# An antibody Fv against a dinitrogenase cofactor biosynthesis protein

A tyrosine on one of the target's strands, in a hydrophobic patch of isoleucine, leucine and proline, was the landmark of this site. The target was a dinitrogenase iron-molybdenum cofactor biosynthesis protein from Thermodesulfobacteriota, possibly a single domain of it. Every structure and binding outcome described here was computed, and none was measured.

Target sequence: MATGPDAADPGIAHFPTPRRYTMRIAIASTDGKSVNEHFGRTLQFWIYDLGPDGVRFVAARPVTPLSTGDPHHPFDEGRFAGIAEAIEDCRRVYCARIGDRPAAELAARGIEVVVQPGPLPAAP

Starting Fv: VH: EVQLVESGGGLVQPGGSLRLSCAASGFTVNSNGMTWVRQAPGKGLEWVSYILNNVNATYYADSVKGRFTISRDNSKNTLYLQMNSLRAEDTAVYYCARIQIIGFFIPFDVWGQGTLVTVSS VL: DIQMTQSPSSLSASVGDRVTITCQASQDINLFLNWYQQKPGKAPKLLIYDASRLQTGVPSRFSGSGSGTDFTFTISSLQPEDIATYYCQQTFKLPYTFGQGTKVEIK

The predicted pose of the binder on its target:
Amino acid sequence: MATGPDAADPGIAHFPTPRRYTMRIAIASTDGKSVNEHFGRTLQFWIYDLGPDGVRFVAARPVTPLSTGDPHHPFDEGRFAGIAEAIEDCRRVYCARIGDRPAAELAARGIEVVVQPGPLPAAP
Amino acid sequence: EVQLVESGGGLVQPGGSLRLSCAASGFTVNSNGMTWVRQAPGKGLEWVSYILNNVNATYYADSVKGRFTISRDNSKNTLYLQMNSLRAEDTAVYYCARIQIIGFFIPFDVWGQGTLVTVSS
Amino acid sequence: DIQMTQSPSSLSASVGDRVTITCQASQDINLFLNWYQQKPGKAPKLLIYDASRLQTGVPSRFSGSGSGTDFTFTISSLQPEDIATYYCQQTFKLPYTFGQGTKVEIK
């Protein structure tokens, strides 16, 4: 059973994942209802705990975007580190797009990337 | 109709190299995650490698890391597996497969018919 | 790596029998489990994803259930065309490992 999109359940990011929810994910999103943002340009990550009994919203975590959209801009290691810290407790990150370098850096940290734009299956 | 067709298998000596191809039709190879899975004669399935959709980030099984390279050529709509420093234990039928993400889940929804690689001294 | 263990390794059953195959993960994998059918000499074919969801075009006699570490695949009424080896696969964590397979034959 999934927790609905009701904003009244904001979850607290520093608490441990409940035992019934075994995977924490981050979603690059404008509204927490769809995967619609580029990893490097999202203003926040929406954090969910996935379990056999449903999906639980945990938090929306603001970040400083990794890029300005300029493909010639150098990879900013400090900005990436800030983003990586914001999602460090997540096994996977879902985004609409991502650049080669950030994808490789996430893989090196054990965070799997899934590139899949579209609505979240947040509720049946 | 979505189809995947592997080619490039054959007999090769230990230490040799071989490049497998996986021609895709009915979809754009860049639009999906793509993967290689192998099956040694009379044995089960072993995941080998995965390349993300839209980016060149790649993942490898430990048994092939440093020796195999997955890649794609979007202009030919083709996935490749470059296999170097081949060993007898790499002998298998190699399948390519498409990953069709559904919600949070990662099924391998379309498979090719496979191509046999035999590594024999 | 997550080890996937199937039981039994092989079975024989009559046409019309209910067939059950189990798959056990070495750690909790949530619902991230797929089932594949591989007929002799053929490529694997996806039957079930997300532990219990039937892939388009797959007959309803196939079903899956379970979560966490213990999963079950069922053929409600075995047909001659179901002679195959069946594999479970976890996609919870790379590397995406398969079970060793269960060979199903007709008596």

Antibody residues are marked HC (heavy chain) or LC (light chain) and numbered sequentially along each chain. Unmarked residues belong to the target.

In the starting model, HC Phe104 of CDR-H3 lay against that tyrosine, Tyr94. CDR-H2 reached from a helix bearing Asp100, Ala103 and Ala107 to the strand holding Val113 and Val115. The light chain covered Thr22, Met23, Arg91 and the stretch from Leu50 to Pro52. Each variant was built on the current lead, initially the starting Fv, and compared with it.

## CDR-H3 and the patch around Tyr94

The first variant changed HC phenylalanine 104 to tryptophan and LC lysine 93 to arginine, and was predicted to weaken binding. The phenylalanine had nestled among Ile25, Leu50, Tyr94, Leu120 and Pro121. Tryptophan exchanged Leu120 for Val55, moved its backbone hydrogen bond from Tyr94 to Arg92, and bonded to the Ala122 backbone, suggesting that the larger ring sat differently. In CDR-L3, arginine left a positive charge near Arg91, just as lysine had. Either substitution could have caused the loss.

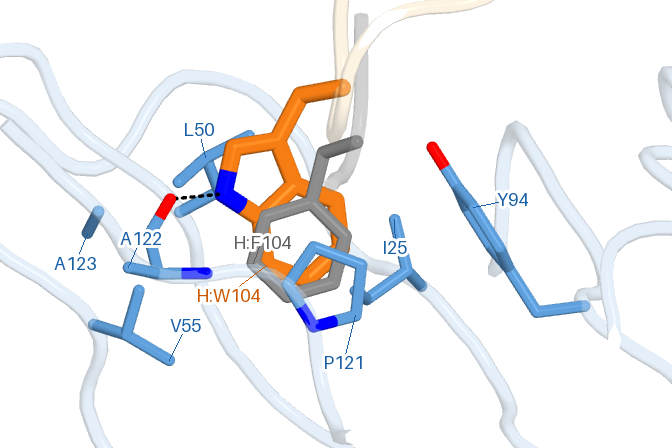
HC phenylalanine 104 to tryptophan near Ile25, Leu50 and Tyr94, with the old side chain gray, the new one orange and target residues blue. Dashes in these pictures mark polar contacts in a single prediction; the discussion ignores those that don't recur across predictions.

Changing HC phenylalanine 104 to tyrosine together with HC isoleucine 106 to alanine was predicted to weaken binding greatly. No reliable pose emerged, so only the old contacts offered clues. Tyrosine may have put a hydroxyl among nonpolar side chains, while alanine removed bulk that had grazed Arg92 and Val114 and perhaps supported CDR-H3.

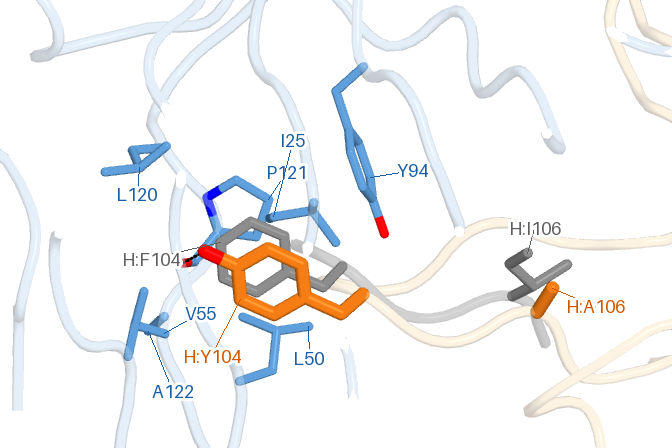
HC phenylalanine 104 to tyrosine and HC isoleucine 106 to alanine, with Ile25, Leu50, Tyr94 and Leu120.

## The light-chain loops and the heavy-chain flank

A sharp weakening of binding was predicted for HC alanine 57 to arginine with LC leucine 31 to isoleucine. The alanine had rested on Ala103 in the helix, and the leucine on Pro52. The variant could not be placed with confidence. A long, charged arginine plausibly fitted poorly where a methyl group had sat, though its effect was not isolated.

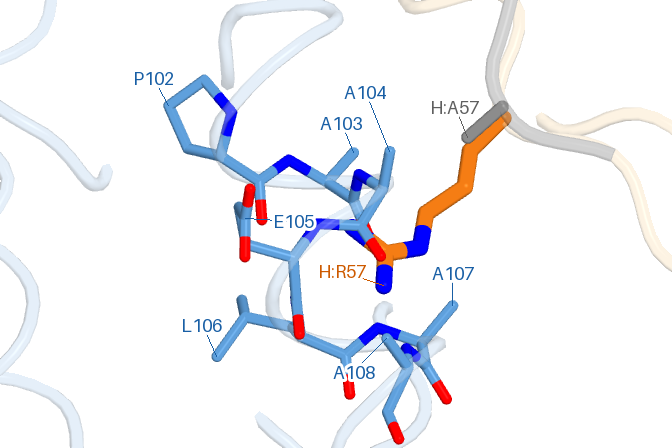
HC alanine 57 to arginine, laid onto the earlier design's pose beside Ala103 and Ala107.

On its own, LC phenylalanine 92 to leucine was predicted to weaken binding. This CDR-L3 position kept its packing against Thr22 and Met23 and its backbone hydrogen bond to Arg92, but lost Arg91. An aromatic face can lie along an arginine side chain, and leucine probably offered too little surface. CDR-L1 also lost its contact with Gly51 while gaining Pro124.

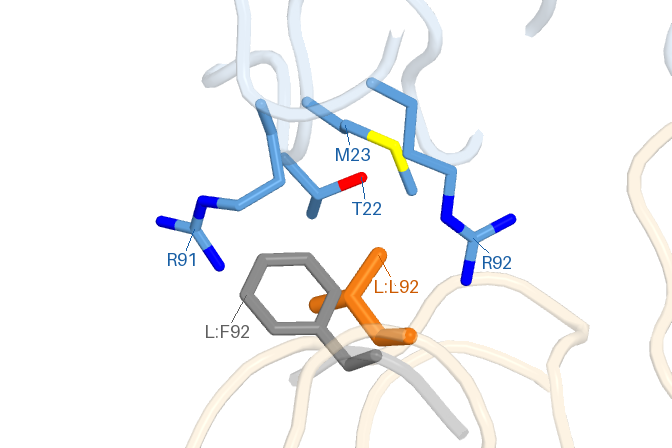
LC phenylalanine 92 to leucine, with Thr22, Met23, Arg91 and Arg92.

The pairing of HC isoleucine 101 to leucine and LC threonine 91 to serine was also predicted to weaken binding. The isoleucine had touched Val114 and Gln116, and the threonine's backbone had bonded to Arg92. Both substitutions removed branching next to the backbone, which can help shape a loop, but without a trustworthy pose the cause stayed open.

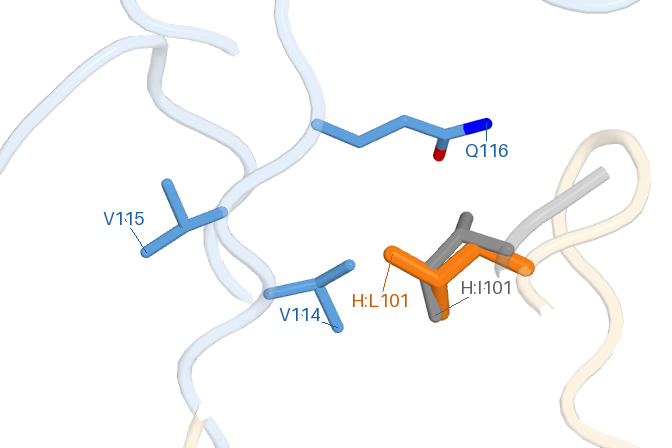
HC isoleucine 101 to leucine, beside Val114, Val115 and Gln116.

Changing LC asparagine 30 to tryptophan along with LC phenylalanine 92 to tryptophan was predicted to strengthen binding. The asparagine had hydrogen-bonded to Thr22 and the Leu50 backbone. LC Trp30 instead spread across Leu50, Gly51, Gly54 and Val55 and bonded to the Gly51 backbone. LC Trp92 kept the phenylalanine's contacts, adding Leu50 and a backbone hydrogen bond to Arg91.

Glycines leave the backbone exposed for a flat ring to lie on, and the broader packing may have outweighed contacts lost elsewhere with Thr22 and Pro52. Neither tryptophan could be credited alone, and both were carried forward in the current lead.

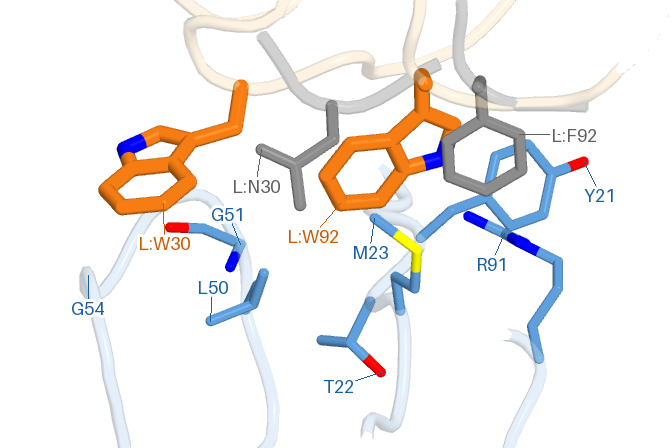
LC phenylalanine 92 to tryptophan and LC asparagine 30 to tryptophan, with Thr22, Met23, Leu50, Gly51 and Arg91.

## CDR-H2 and CDR-L1

The single substitution of HC tyrosine 50 to leucine was predicted to weaken binding severely. This CDR-H2 tyrosine had only brushed Glu112 and Val113, and the variant gave no dependable pose. The contacts did not explain so large a loss.

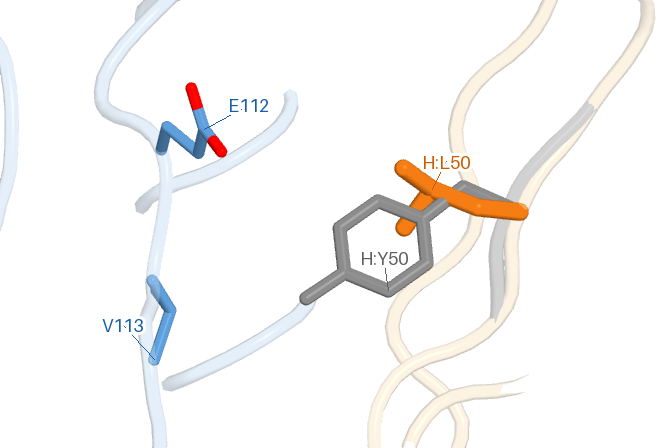
HC tyrosine 50 to leucine, laid onto the earlier design's pose near Glu112 and Val113.

With HC glycine 103 to leucine and LC tryptophan 30 to valine, binding was predicted to weaken greatly. The glycine had sat just within reach of Tyr94 and Pro121, where an added side chain might crowd CDR-H3. Valine was probably too small to span Leu50 through Val55. The new pose was too uncertain to check either idea.

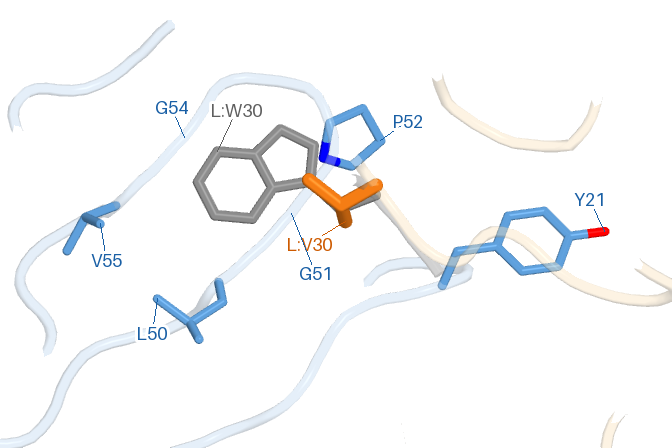
LC tryptophan 30 to valine, with Leu50, Gly51, Gly54 and Val55.

Next came HC tyrosine 59 to arginine with LC tryptophan 30 to phenylalanine, predicted to weaken binding by a wide margin. The tyrosine had lain against Ala107 and Glu112 and bonded to the Val113 backbone. Arginine might in principle pair with Glu112, but no credible complex appeared. Phenylalanine, meanwhile, lacked both the breadth of tryptophan and its ring hydrogen-bond donor.

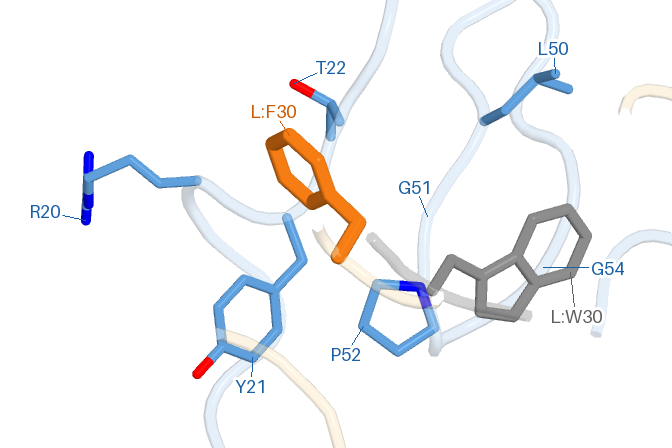
LC tryptophan 30 to phenylalanine, with Tyr21, Leu50, Gly51 and Pro52.

Combining HC asparagine 53 to tryptophan with LC aspartate 28 to asparagine was predicted to weaken binding steeply. HC Asn53 had touched Val115 and hydrogen-bonded to its backbone, while LC Asp28 had met Pro52. The new contacts were unresolved, but a bulky ring may have been a poor substitute for a small amide against the strand.

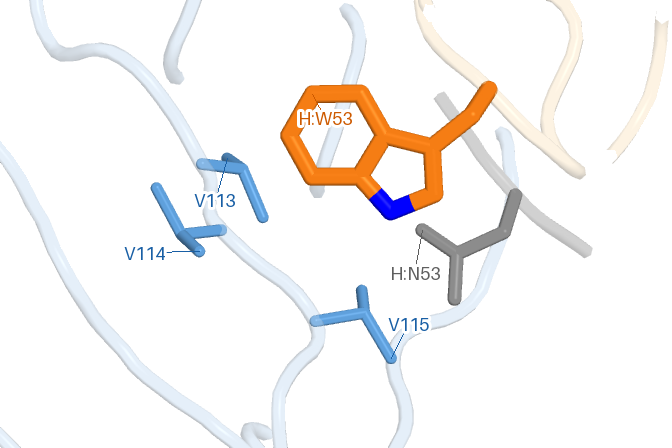
HC asparagine 53 to tryptophan, beside Val113, Val114 and Val115.

Binding was likewise predicted to weaken greatly after HC tyrosine 59 to alanine and LC aspartate 28 to threonine. The model settled on no clear pose. Alanine removed the ring and hydroxyl that had linked helix and strand, and threonine may have disturbed the Pro52 contact. Both replacements of HC Tyr59 thus suggested that it mattered, although each came with another substitution.

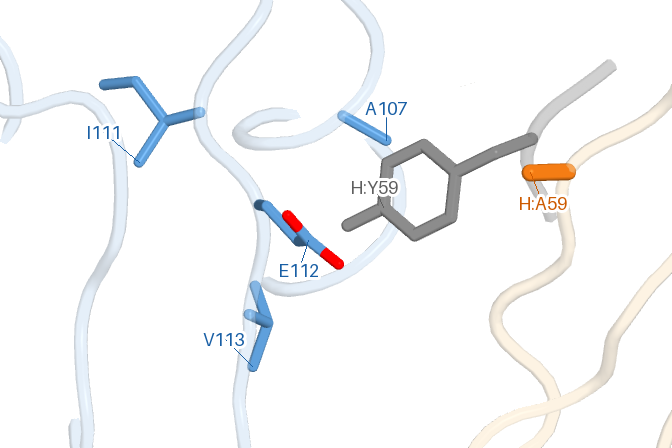
HC tyrosine 59 to alanine, with Ala107, Ile111, Glu112 and Val113.

By itself, HC valine 55 to aspartate was predicted to weaken binding drastically. The valine had rested against Ile98, Gly99 and Asp100. Although the variant had no reliable pose, a carboxylate there would probably have been partly stripped of water and repelled by Asp100.

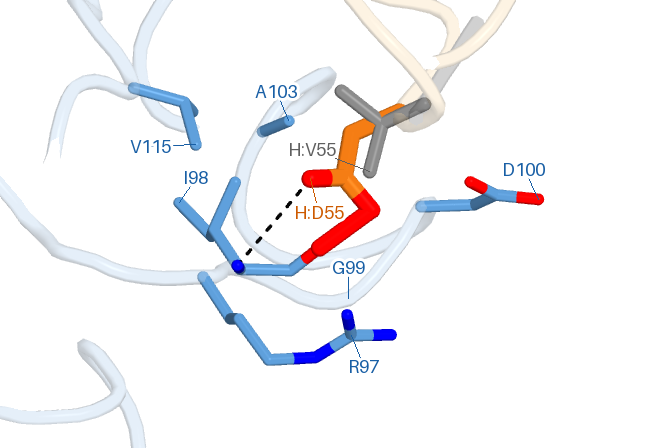
HC valine 55 to aspartate, near Ile98, Gly99 and Asp100.

## The heavy-chain loops along the strands

Changing HC tyrosine 50 to asparagine and HC isoleucine 106 to phenylalanine was predicted to strengthen binding. The isoleucine had only skimmed Arg92, Glu112 and Val114, whereas phenylalanine packed against Arg92, possibly through a cation–π interaction. HC Asn50 made no consistent target contact, but CDR-H2 rearranged, gaining packing on Val113 and Val115 while losing Gly99 and a hydrogen bond to Asp100.

The tyrosine was therefore replaceable in this setting, despite the earlier result with leucine. The two effects could not be separated, and both substitutions joined the current lead.

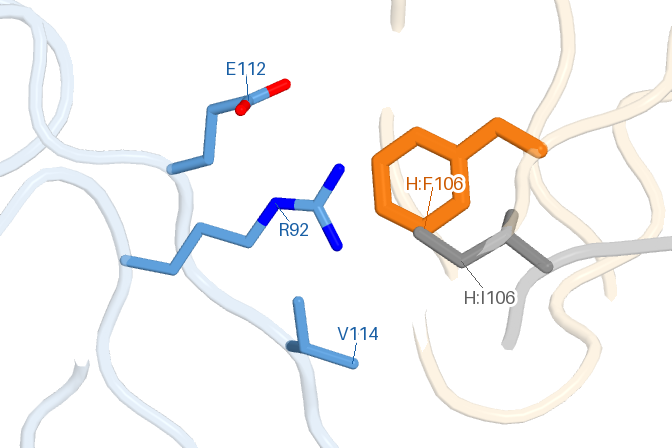
HC isoleucine 106 to phenylalanine, with Arg92, Glu112 and Val114.

For HC phenylalanine 105 to arginine, binding was predicted to weaken greatly. The ring had lain on Pro124. Arginine formed a salt bridge with Glu88 instead, but the pose shifted and contacts with Met23, Val55 and Ala103 were lost. The new charge pair apparently did not repay the disrupted packing.

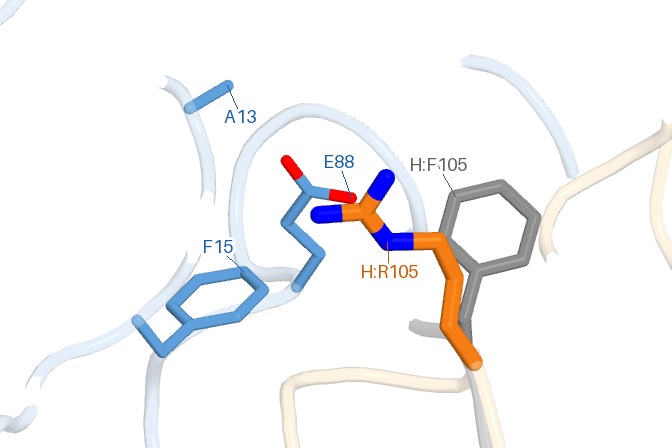
HC phenylalanine 105 to arginine near Ala13, Phe15 and Glu88, with the old binder laid onto the new pose.

Substituting HC leucine 52 to alanine was predicted to strengthen binding. The leucine had packed against Val113, which alanine scarcely reached. However, HC Asn56 gained packing on Asp100, HC Ala57 on Ala103 and HC Phe104 on Leu120, while HC Gly103 lost a backbone hydrogen bond to Tyr94. The smaller side chain may have let its neighbours settle closer, and it was kept.

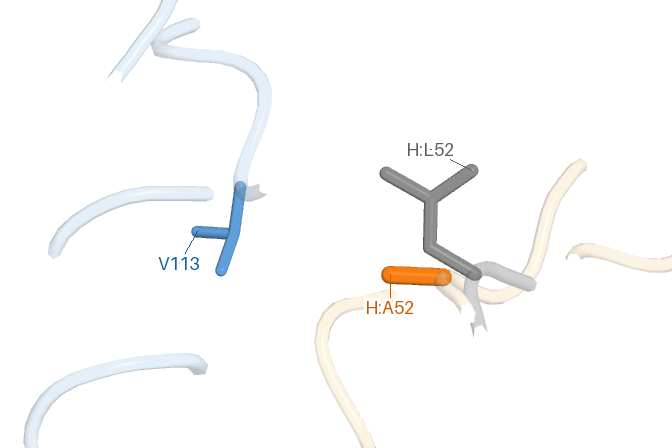
HC leucine 52 to alanine, beside Val113.

## The interface as a whole

That variant was the best overall, with a confidently modelled interface and far stronger predicted binding than the start. Its new residues were HC Asn50, HC Ala52, HC Phe106, LC Trp30 and LC Trp92.

Final Fv: VH: EVQLVESGGGLVQPGGSLRLSCAASGFTVNSNGMTWVRQAPGKGLEWVSNIANNVNATYYADSVKGRFTISRDNSKNTLYLQMNSLRAEDTAVYYCARIQIIGFFFPFDVWGQGTLVTVSS VL: DIQMTQSPSSLSASVGDRVTITCQASQDIWLFLNWYQQKPGKAPKLLIYDASRLQTGVPSRFSGSGSGTDFTFTISSLQPEDIATYYCQQTWKLPYTFGQGTKVEIK

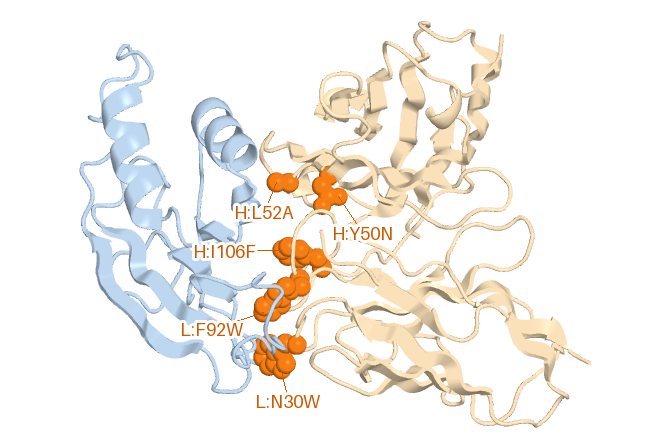
The final complex, with the target pale blue, the binder pale orange and side chains that differ from the start as orange spheres.

The predictions favored aromatic packing across much of this site: HC Phe104 in the Tyr94 patch, HC Phe105 on Pro124 and HC Phe106 against Arg92. They also favored the pair of LC Trp30 and LC Trp92, over the Gly51 loop and the Met23 and Arg91 surface. In CDR-H2, the preferred design combined HC Tyr59 with compact side chains: alanine at HC 52 and HC 57, a backbone-bonding asparagine at HC 53 and a nonpolar valine at HC 55.

The clearest things to avoid in these models were a negative charge beside Asp100, arginine at HC 105, and leucine at LC 92 or HC 50. Enlarging HC Phe104, shrinking LC Trp30 and replacing HC Tyr59 were also disfavored, though only paired substitutions tested them.